Engineer: The target is an NAD(P)-binding domain-containing protein.

Target sequence: MKIMIIGGTGRVGSDLVKQFRKNTDDEITIAARHPEEIKIVDTVEERPKIKTLKFSIVDMTVEQMADTMKGFDAIYFTAGSGGHNVVLVDSYGAIKTMQAAEEAGVKRYIMLSSAFALQPAQWEGKKHYAKLQDYQAAKFMADHWLIHDTDLNYTILQPGSLLETPGTGEVTFNDDQPGSNSINDVSQVLFDVLDNKHAFDKVIIMHSGDMSIETALNNLK

Starting minibinder: SFDDLTPEEQALINAYLAKYNLDADDYNSESFKEDGYHYYFGESKDDPDLIVEFGVKDGILEILNNI

Structure prediction before any mutation:
Amino acid sequence: MKIMIIGGTGRVGSDLVKQFRKNTDDEITIAARHPEEIKIVDTVEERPKIKTLKFSIVDMTVEQMADTMKGFDAIYFTAGSGGHNVVLVDSYGAIKTMQAAEEAGVKRYIMLSSAFALQPAQWEGKKHYAKLQDYQAAKFMADHWLIHDTDLNYTILQPGSLLETPGTGEVTFNDDQPGSNSINDVSQVLFDVLDNKHAFDKVIIMHSGDMSIETALNNLK
Amino acid sequence: SFDDLTPEEQALINAYLAKYNLDADDYNSESFKEDGYHYYFGESKDDPDLIVEFGVKDGILEILNNI
Repeated sequence: MKIMIIGGTGRVGSDLVKQFRKNTDDEITIAARHPEEIKIVDTVEERPKIKTLKFSIVDMTVEQMADTMKGFDAIYFTAGSGGHNVVLVDSYGAIKTMQAAEEAGVKRYIMLSSAFALQPAQWEGKKHYAKLQDYQAAKFMADHWLIHDTDLNYTILQPGSLLETPGTGEVTFNDDQPGSNSINDVSQVLFDVLDNKHAFDKVIIMHSGDMSIETALNNLK
Repeated sequence: SFDDLTPEEQALINAYLAKYNLDADDYNSESFKEDGYHYYFGESKDDPDLIVEFGVKDGILEILNNI
């Protein structure tokens, strides 16, 4: 498959790129603002090379994005602004990439979102959510648009907070409880949902748990 | 603020920031306790839209907004 990863230089996105390089012959394109600054250290001739593409979430039009997406099989959106530009990157920027995928005829679209982004009642009465409100609201709008205003074959992954600890390979999905995740387990779920029919048209809230990722995905309703 | 954190919590945040060539002194910060966490929210002095957001619980650092 030909896969575009928007945000492939971030913490989760770069780990997702490693998952693809390790485990498949899929062709990976990292869409980034400064592709010349990406250091590709893998020189294994037996594997497809990682490609890079100049891509600006803020500055490109939907038509320009769609032109870059033609011929791809799937789009990953793992980009985030780090709070700098949540409207133009995390919300409207994400929506532009969805519209571009539709215009380009790319059906498979995988969104990295945030736990409880579609459940704003969960933010109420919590001081830490009051501090995160702009980011959560941006993800709410992006997730809502993807579900209700596109015909994409989507998966939305909503992990809790991130840990830099090693991955456990064990999760809990959709139990409406807060929690944390290793970056590696988040990227592993993003990798595993690509062609898993159980994950099609699903919103997945995740935290660390006791179930293998494979079993948790196969149990999705 | 950063100074309201324990020495152990400060060390976790400083170690994380150092990996990315960031310094806690470059941030205006707020900290508070909620639900067994000690939360830290920093805004860059140079650009208020650049933020870092952490929770510390049981000696473990969690990153809140870099999903």

Analyst: Every structure and every shift in binding described here comes from computation, not from measurement.

Engineer: The first step is E34->D, in the binder's first strand. E34 lies against the target's K126 and K127, and hydrogen-bonds to the backbone of K127 and H128 as well as to H128 itself. What does a shorter acid do?

Analyst: It is predicted to weaken binding sharply, so the starting design remains the baseline. The variant has no reliable placement on the target. Aspartate keeps the charge but is one methylene shorter, so I infer that charge alone is not enough: the carboxylate probably has to reach those backbone groups.

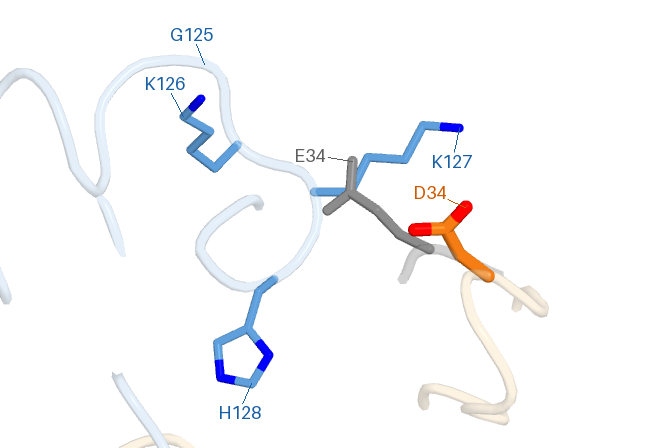
E34->D beside the target's G125, K126, K127 and H128, with the old side chain in gray, the new one in orange and target residues in blue. Only one of the repeated predictions is pictured each time, with dashes for its possible hydrogen bonds; the text counts only contacts that most of the models share.

Engineer: What about N66->D, in the binder's C-terminal loop? N66 only grazes the target's R11 and L162.

Analyst: That scores below the baseline and is dropped. D66 rests against the target's R11, forming a salt bridge with it and a hydrogen bond to its backbone, while the binder's D49 loses its packing against the target's H84. The new contacts look attractive, so they don't explain the result well. Possibly the cost of stripping water from a charged group outweighs what the salt bridge returns.

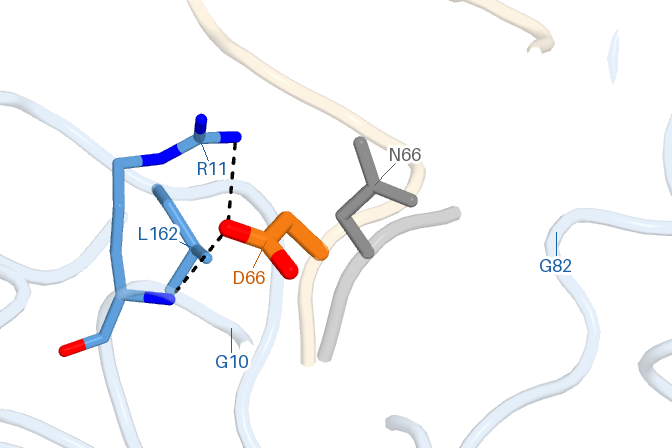
N66->D with the target's G10, R11, G82 and L162.

Engineer: Next is D35->Q. The binder's D35 sits in a loop and forms a salt bridge with the target's K126.

Analyst: Predicted binding is much weaker, and the baseline stands. No dependable bound arrangement emerges. Glutamine can hydrogen-bond but has no negative charge to pair with the lysine, which is the likely problem, though its extra length could also suit the loop poorly.

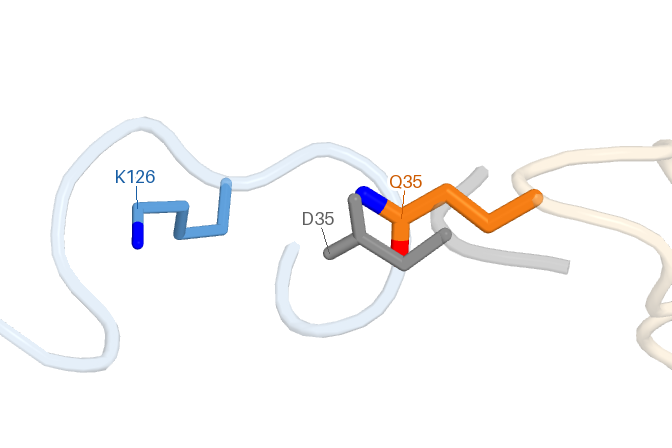
D35->Q with the target's K126.

Engineer: And F32->V? This phenylalanine, on the binder's first strand, leans against K127, H128 and K131 in a target helix.

Analyst: The change is computed to be strongly unfavorable and is not kept. Where the variant would sit is uncertain. Lysines have long hydrocarbon stems, and together with a histidine they offer a good surface for an aromatic ring. Valine is hydrophobic too, but probably too small to cover it.

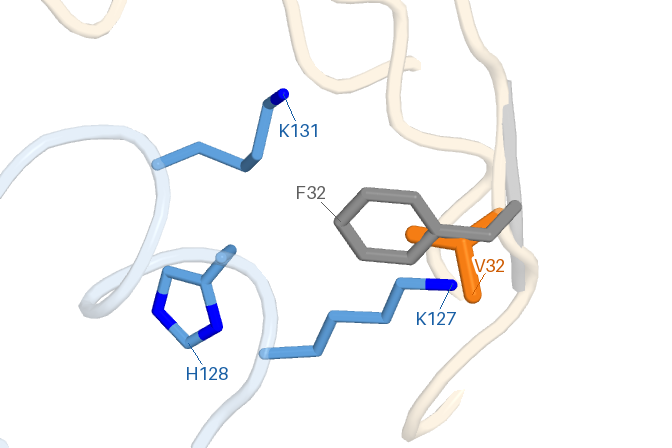
F32->V, laid onto the baseline's pose, with the target's K127, H128 and K131.

Engineer: Take D49->H, in a binder loop. D49 touches the target's H84, and their backbones share a hydrogen bond.

Analyst: Predicted binding is about the same, so D49 stays. H49 still rests against H84, though the backbone hydrogen bond is gone. That suggests neither this bond nor the negative charge is essential here.

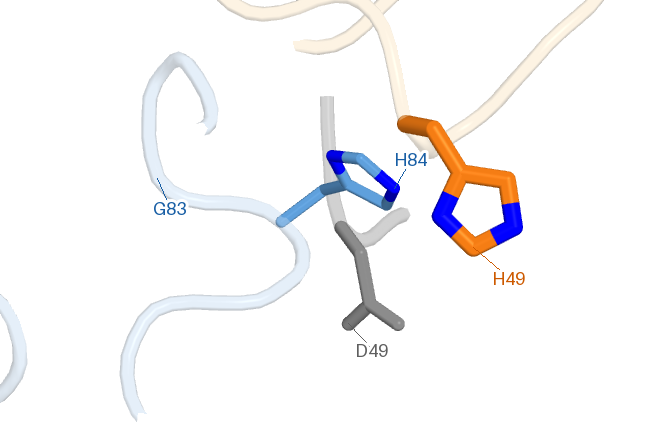
D49->H with the target's G83 and H84.

Engineer: What does F32->D do? It puts an acid where the binder's ring meets the target's K127, H128 and K131.

Analyst: It scores far below the baseline and is set aside, with no trustworthy docked structure. An acid near lysines might seem a natural match, but aspartate, like valine, gives up the broad ring. Both results suggest that this position needs a large nonpolar surface, which charge cannot replace.

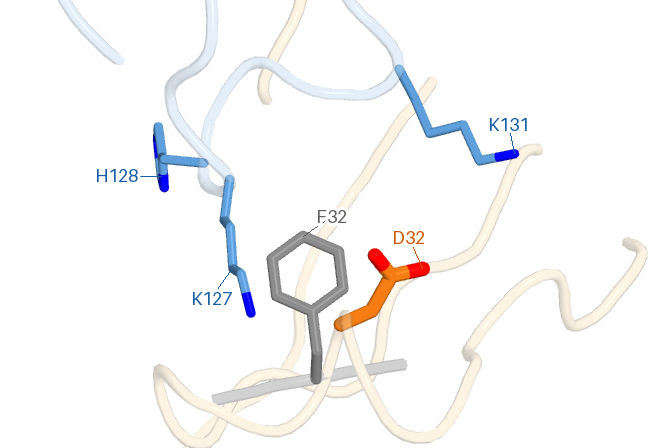
F32->D with the target's K127, H128 and K131.

Engineer: Now F41->E, on the binder's second strand. F41 nestles against the target's H128, K131 and L132.

Analyst: This is predicted to destabilize the complex severely, so F41 is retained. The variant cannot be positioned with confidence. Glutamate could in principle pair with K131, but it would also put a charge beside the hydrophobic L132 and remove a ring from the helix face that F32 helps cover. Either could account for the loss.

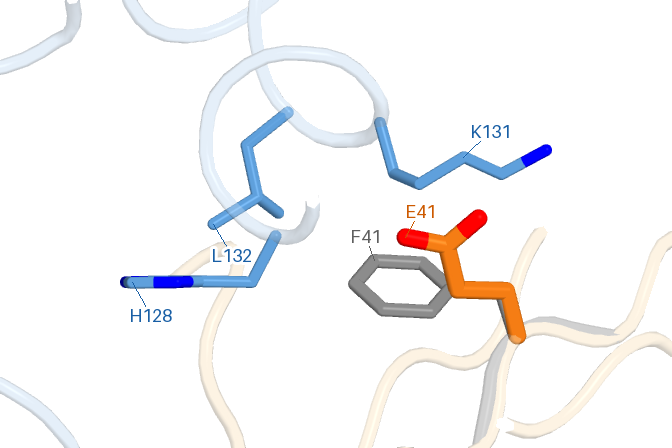
F41->E, laid onto the baseline's pose, with the target's H128, K131 and L132.

Engineer: How about I67->Q, at the binder's C-terminus? I67 is in contact with the target's L112.

Analyst: It is predicted to strengthen binding, and it becomes the new baseline. Q67 keeps the contact with L112 and also fits against the target's A79, G80 and Y135. It hydrogen-bonds to Y135, and its backbone bonds to the backbone of the target's R11. The site mixes nonpolar surface with polar groups, so glutamine probably suits it by offering both a hydrocarbon stem and an amide tip.

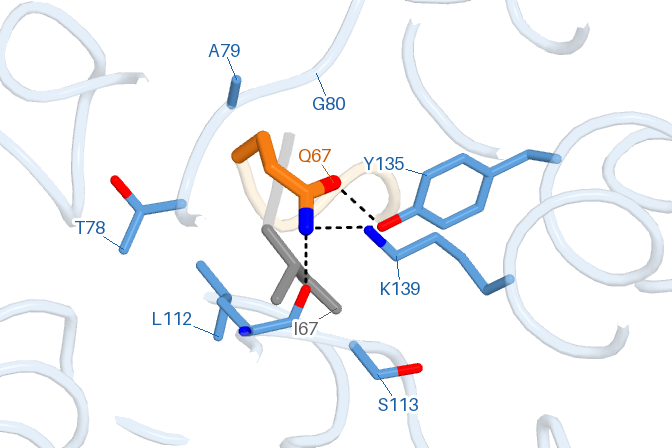
I67->Q with the target's T78, A79, G80, L112, S113, Y135 and K139.

Engineer: On that baseline, what about E34->R? The binder's glutamate lies along the target's K126 and K127, with hydrogen bonds to K127's backbone and to H128.

Analyst: Predicted binding is far weaker, with no credible bound structure, and E34 stays. Arginine brings a positive charge toward the lysines and cannot accept hydrogen bonds as a carboxylate does. Taken with the aspartate result, this implies a need for both the chemistry and the length of glutamate.

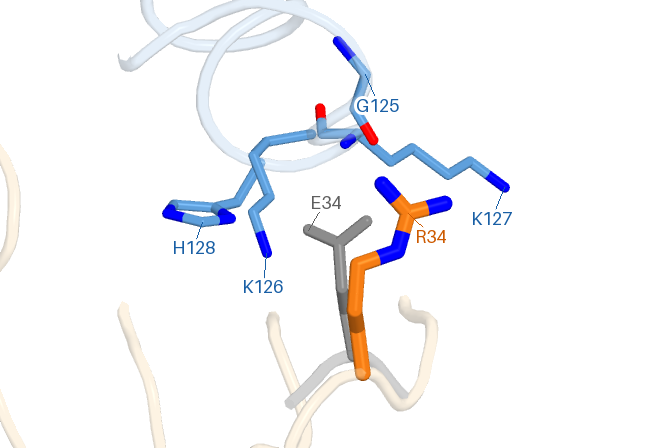
E34->R, laid onto the baseline's pose, with the target's G125, K126, K127 and H128.

Engineer: Next, L61->Q, on the binder's fourth strand. L61 makes only glancing contact with the target's L162 and L163.

Analyst: That is computed to be highly unfavorable, and it is not carried forward. The variant finds no well-defined position on the target. Such light contacts don't explain so large a loss. Leucine may support the binder's own fold, or steady the strand whose I63 hydrogen-bonds to the target's L162 backbone, but that is conjecture.

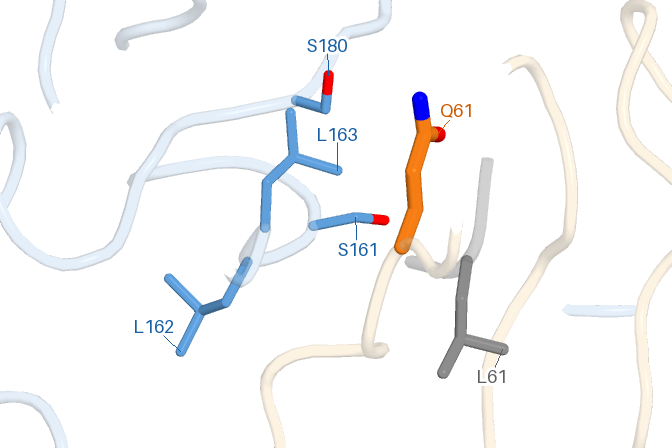
L61->Q with the target's S161, L162, L163 and S180.

Engineer: What happens with N65->Y, in the binder's C-terminal loop? In the baseline, N65's backbone hydrogen-bonds to the target's R11.

Analyst: It scores level with the baseline, so N65 remains. Y65 settles against the target's G82, G83 and Y135, and the binder's N66 gains a backbone hydrogen bond to Y135, but position 65 no longer bonds to R11. The gains and the loss may simply cancel.

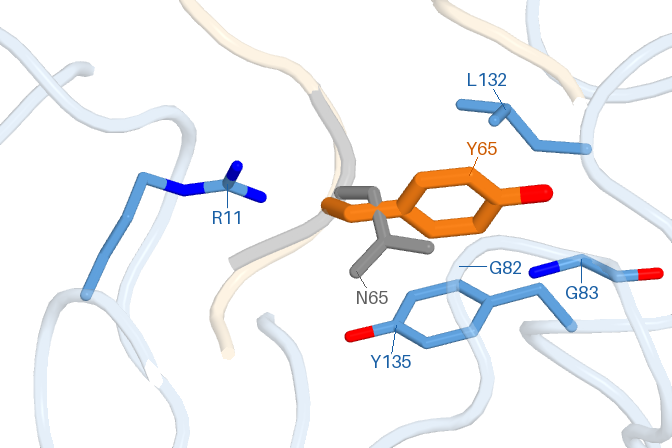
N65->Y with the target's R11, G82, G83, L132 and Y135.

Engineer: F32->D comes up again, this time with Q67 in place. The ring it replaces is the one against the target's K127, H128 and K131.

Analyst: Again it is predicted to weaken binding greatly, again without a reliable placement, and the baseline is unchanged. The gain at the C-terminus apparently cannot make up for losing this aromatic contact.

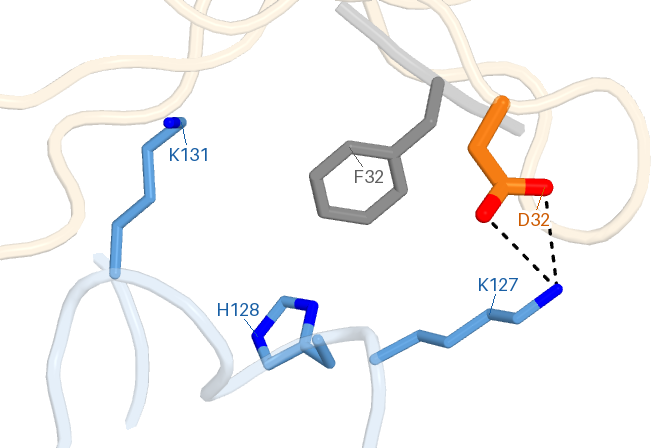
F32->D on the Q67 baseline, with the target's K127, H128 and K131.

Engineer: And N66->P? In the current baseline, the binder's N66 hydrogen-bonds to the backbone of the target's S113 and P159.

Analyst: Proline is predicted to stabilize the complex, and it joins Q67 in the baseline. P66 tucks against the target's S114, Y135, P159 and L162. The asparagine's hydrogen bonds are gone, as is the backbone bond between Q67 and the target's R11. A compact nonpolar ring probably fits these surroundings better than a polar group, which agrees with aspartate scoring lower here earlier. Proline may also stiffen the tail, reducing the cost of ordering it on binding.

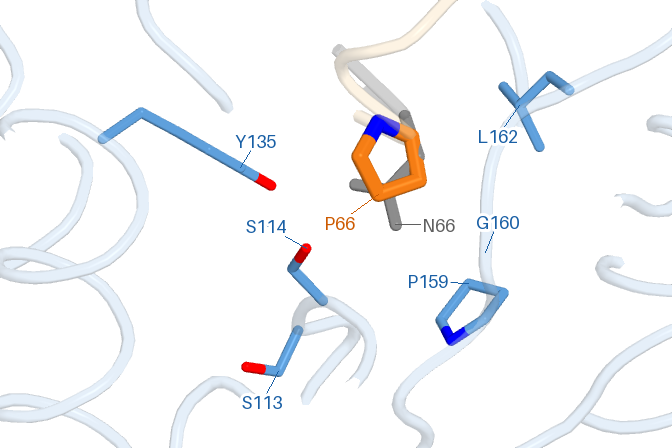
N66->P with the target's S113, S114, Y135, P159, G160 and L162.

Engineer: Now Y27->F, on the binder's first strand. Y27 has no consistent contact with the target.

Analyst: It scores above the baseline and is carried forward with P66 and Q67. F27 makes no consistent contact either, and the binder's Y20 loses its hydrogen bond to the target's E164. The contacts don't account for the gain. Removing the hydroxyl might improve the binder's internal packing.

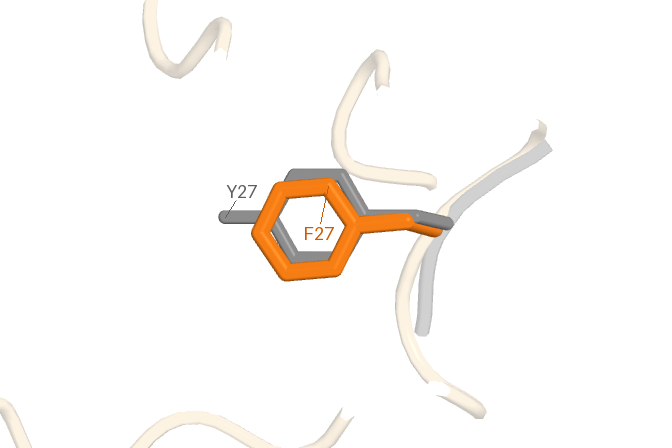
Y27->F, with no target residue near enough to be drawn.

Engineer: What about E53->A, on the binder's third strand? E53 lies against the target's L132.

Analyst: Predicted binding is weaker, so E53 is kept. Alanine only brushes L132, and the binder's I63 loses contact with the target's R11 and E164. The binder's P48 gains a backbone hydrogen bond to the target's H84, and Q67 regains its backbone bond to R11, but these seem not to compensate. Glutamate's stem likely provides useful cover for the leucine.

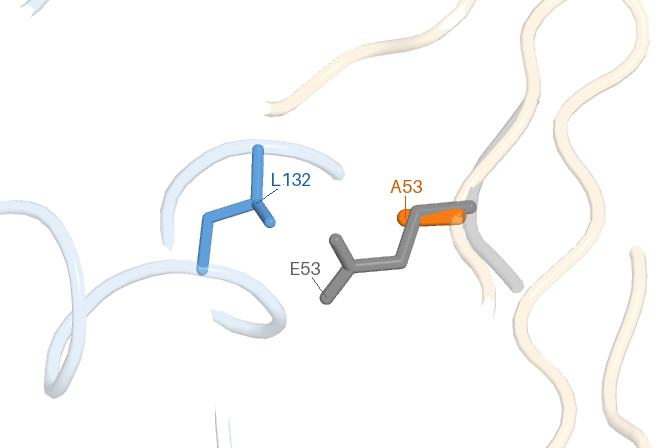
E53->A with the target's L132.

Engineer: Next is Y20->W, in the binder's helix. By this point, Y20 just skims the target's E164.

Analyst: Predicted binding is essentially unchanged, and Y20 stays. W20 makes no lasting contact with the target. The position seems peripheral in this baseline, so a larger ring has little to gain or disturb.

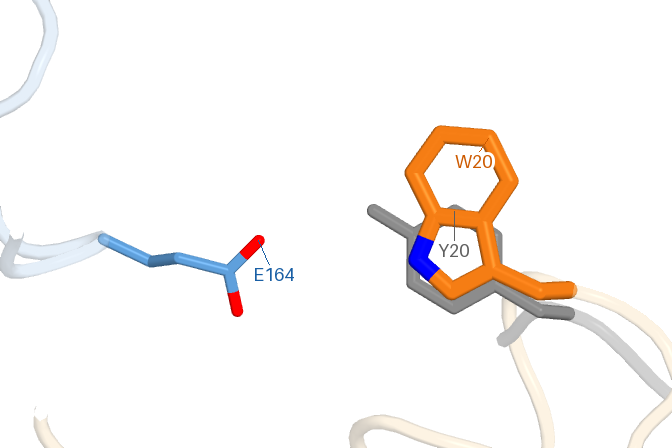
Y20->W with the target's E164.

Engineer: And I13->V, in the same helix? I13 has no persistent contact with the target.

Analyst: It is computed to be neutral, and the baseline holds. V13 also stays clear of the target, and the binder apparently tolerates the loss of a methylene there.

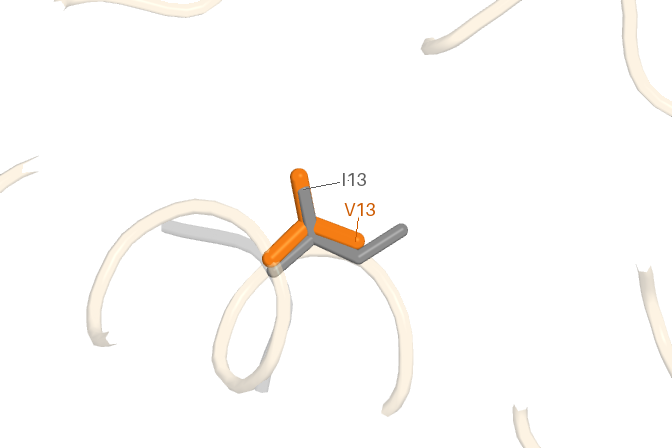
I13->V, with no target residue within drawing range.

Engineer: Which design comes out best overall?

Analyst: The one carrying Y27->F + N66->P + I67->Q. Its predicted binding is far stronger than the starting design's, and its interface is modelled with confidence.

Final sequence: SFDDLTPEEQALINAYLAKYNLDADDFNSESFKEDGYHYYFGESKDDPDLIVEFGVKDGILEILNPQ

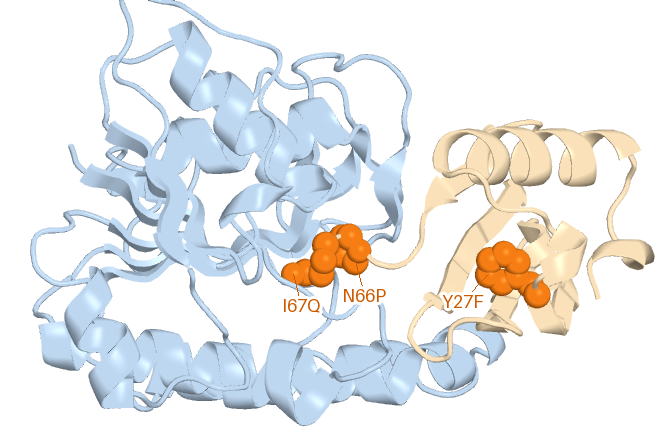
The whole final complex, with the target in pale blue, the binder in pale orange and the side chains that differ from the start as orange spheres.

Engineer: So what does this target want from a binder?

Analyst: The predictions favor aromatic rings and well-placed acids against the target's stretch from K126 to L132. On the binder, F32 and F41 cover the helix face, E34 reaches the backbone of K127 and H128, and D35 pairs with K126. Every change tried at those positions brings a large predicted loss. Position 53 does better with glutamate than with alanine against the target's L132.

At the binder's tail, they favor proline at 66, against the target's Y135, P159 and L162, and glutamine at 67, which combines packing with hydrogen bonds to Y135 and, in the final model, the backbone of T78 and A79. The binder's E62 and I63 also engage the target's strand around L162, and E30 and K19 add salt bridges, though none of these is tested by a change.

They also favor leucine at 61 and phenylalanine at 27, despite little or no target contact, while binder positions 13, 20, 49 and 65 tolerate the changes tried. What they argue against is shrinking the ring at 32, trading either interface phenylalanine for an acid, shortening or reversing the acid at 34, neutralizing 35, and adding a charge at 66 merely because a salt bridge is available.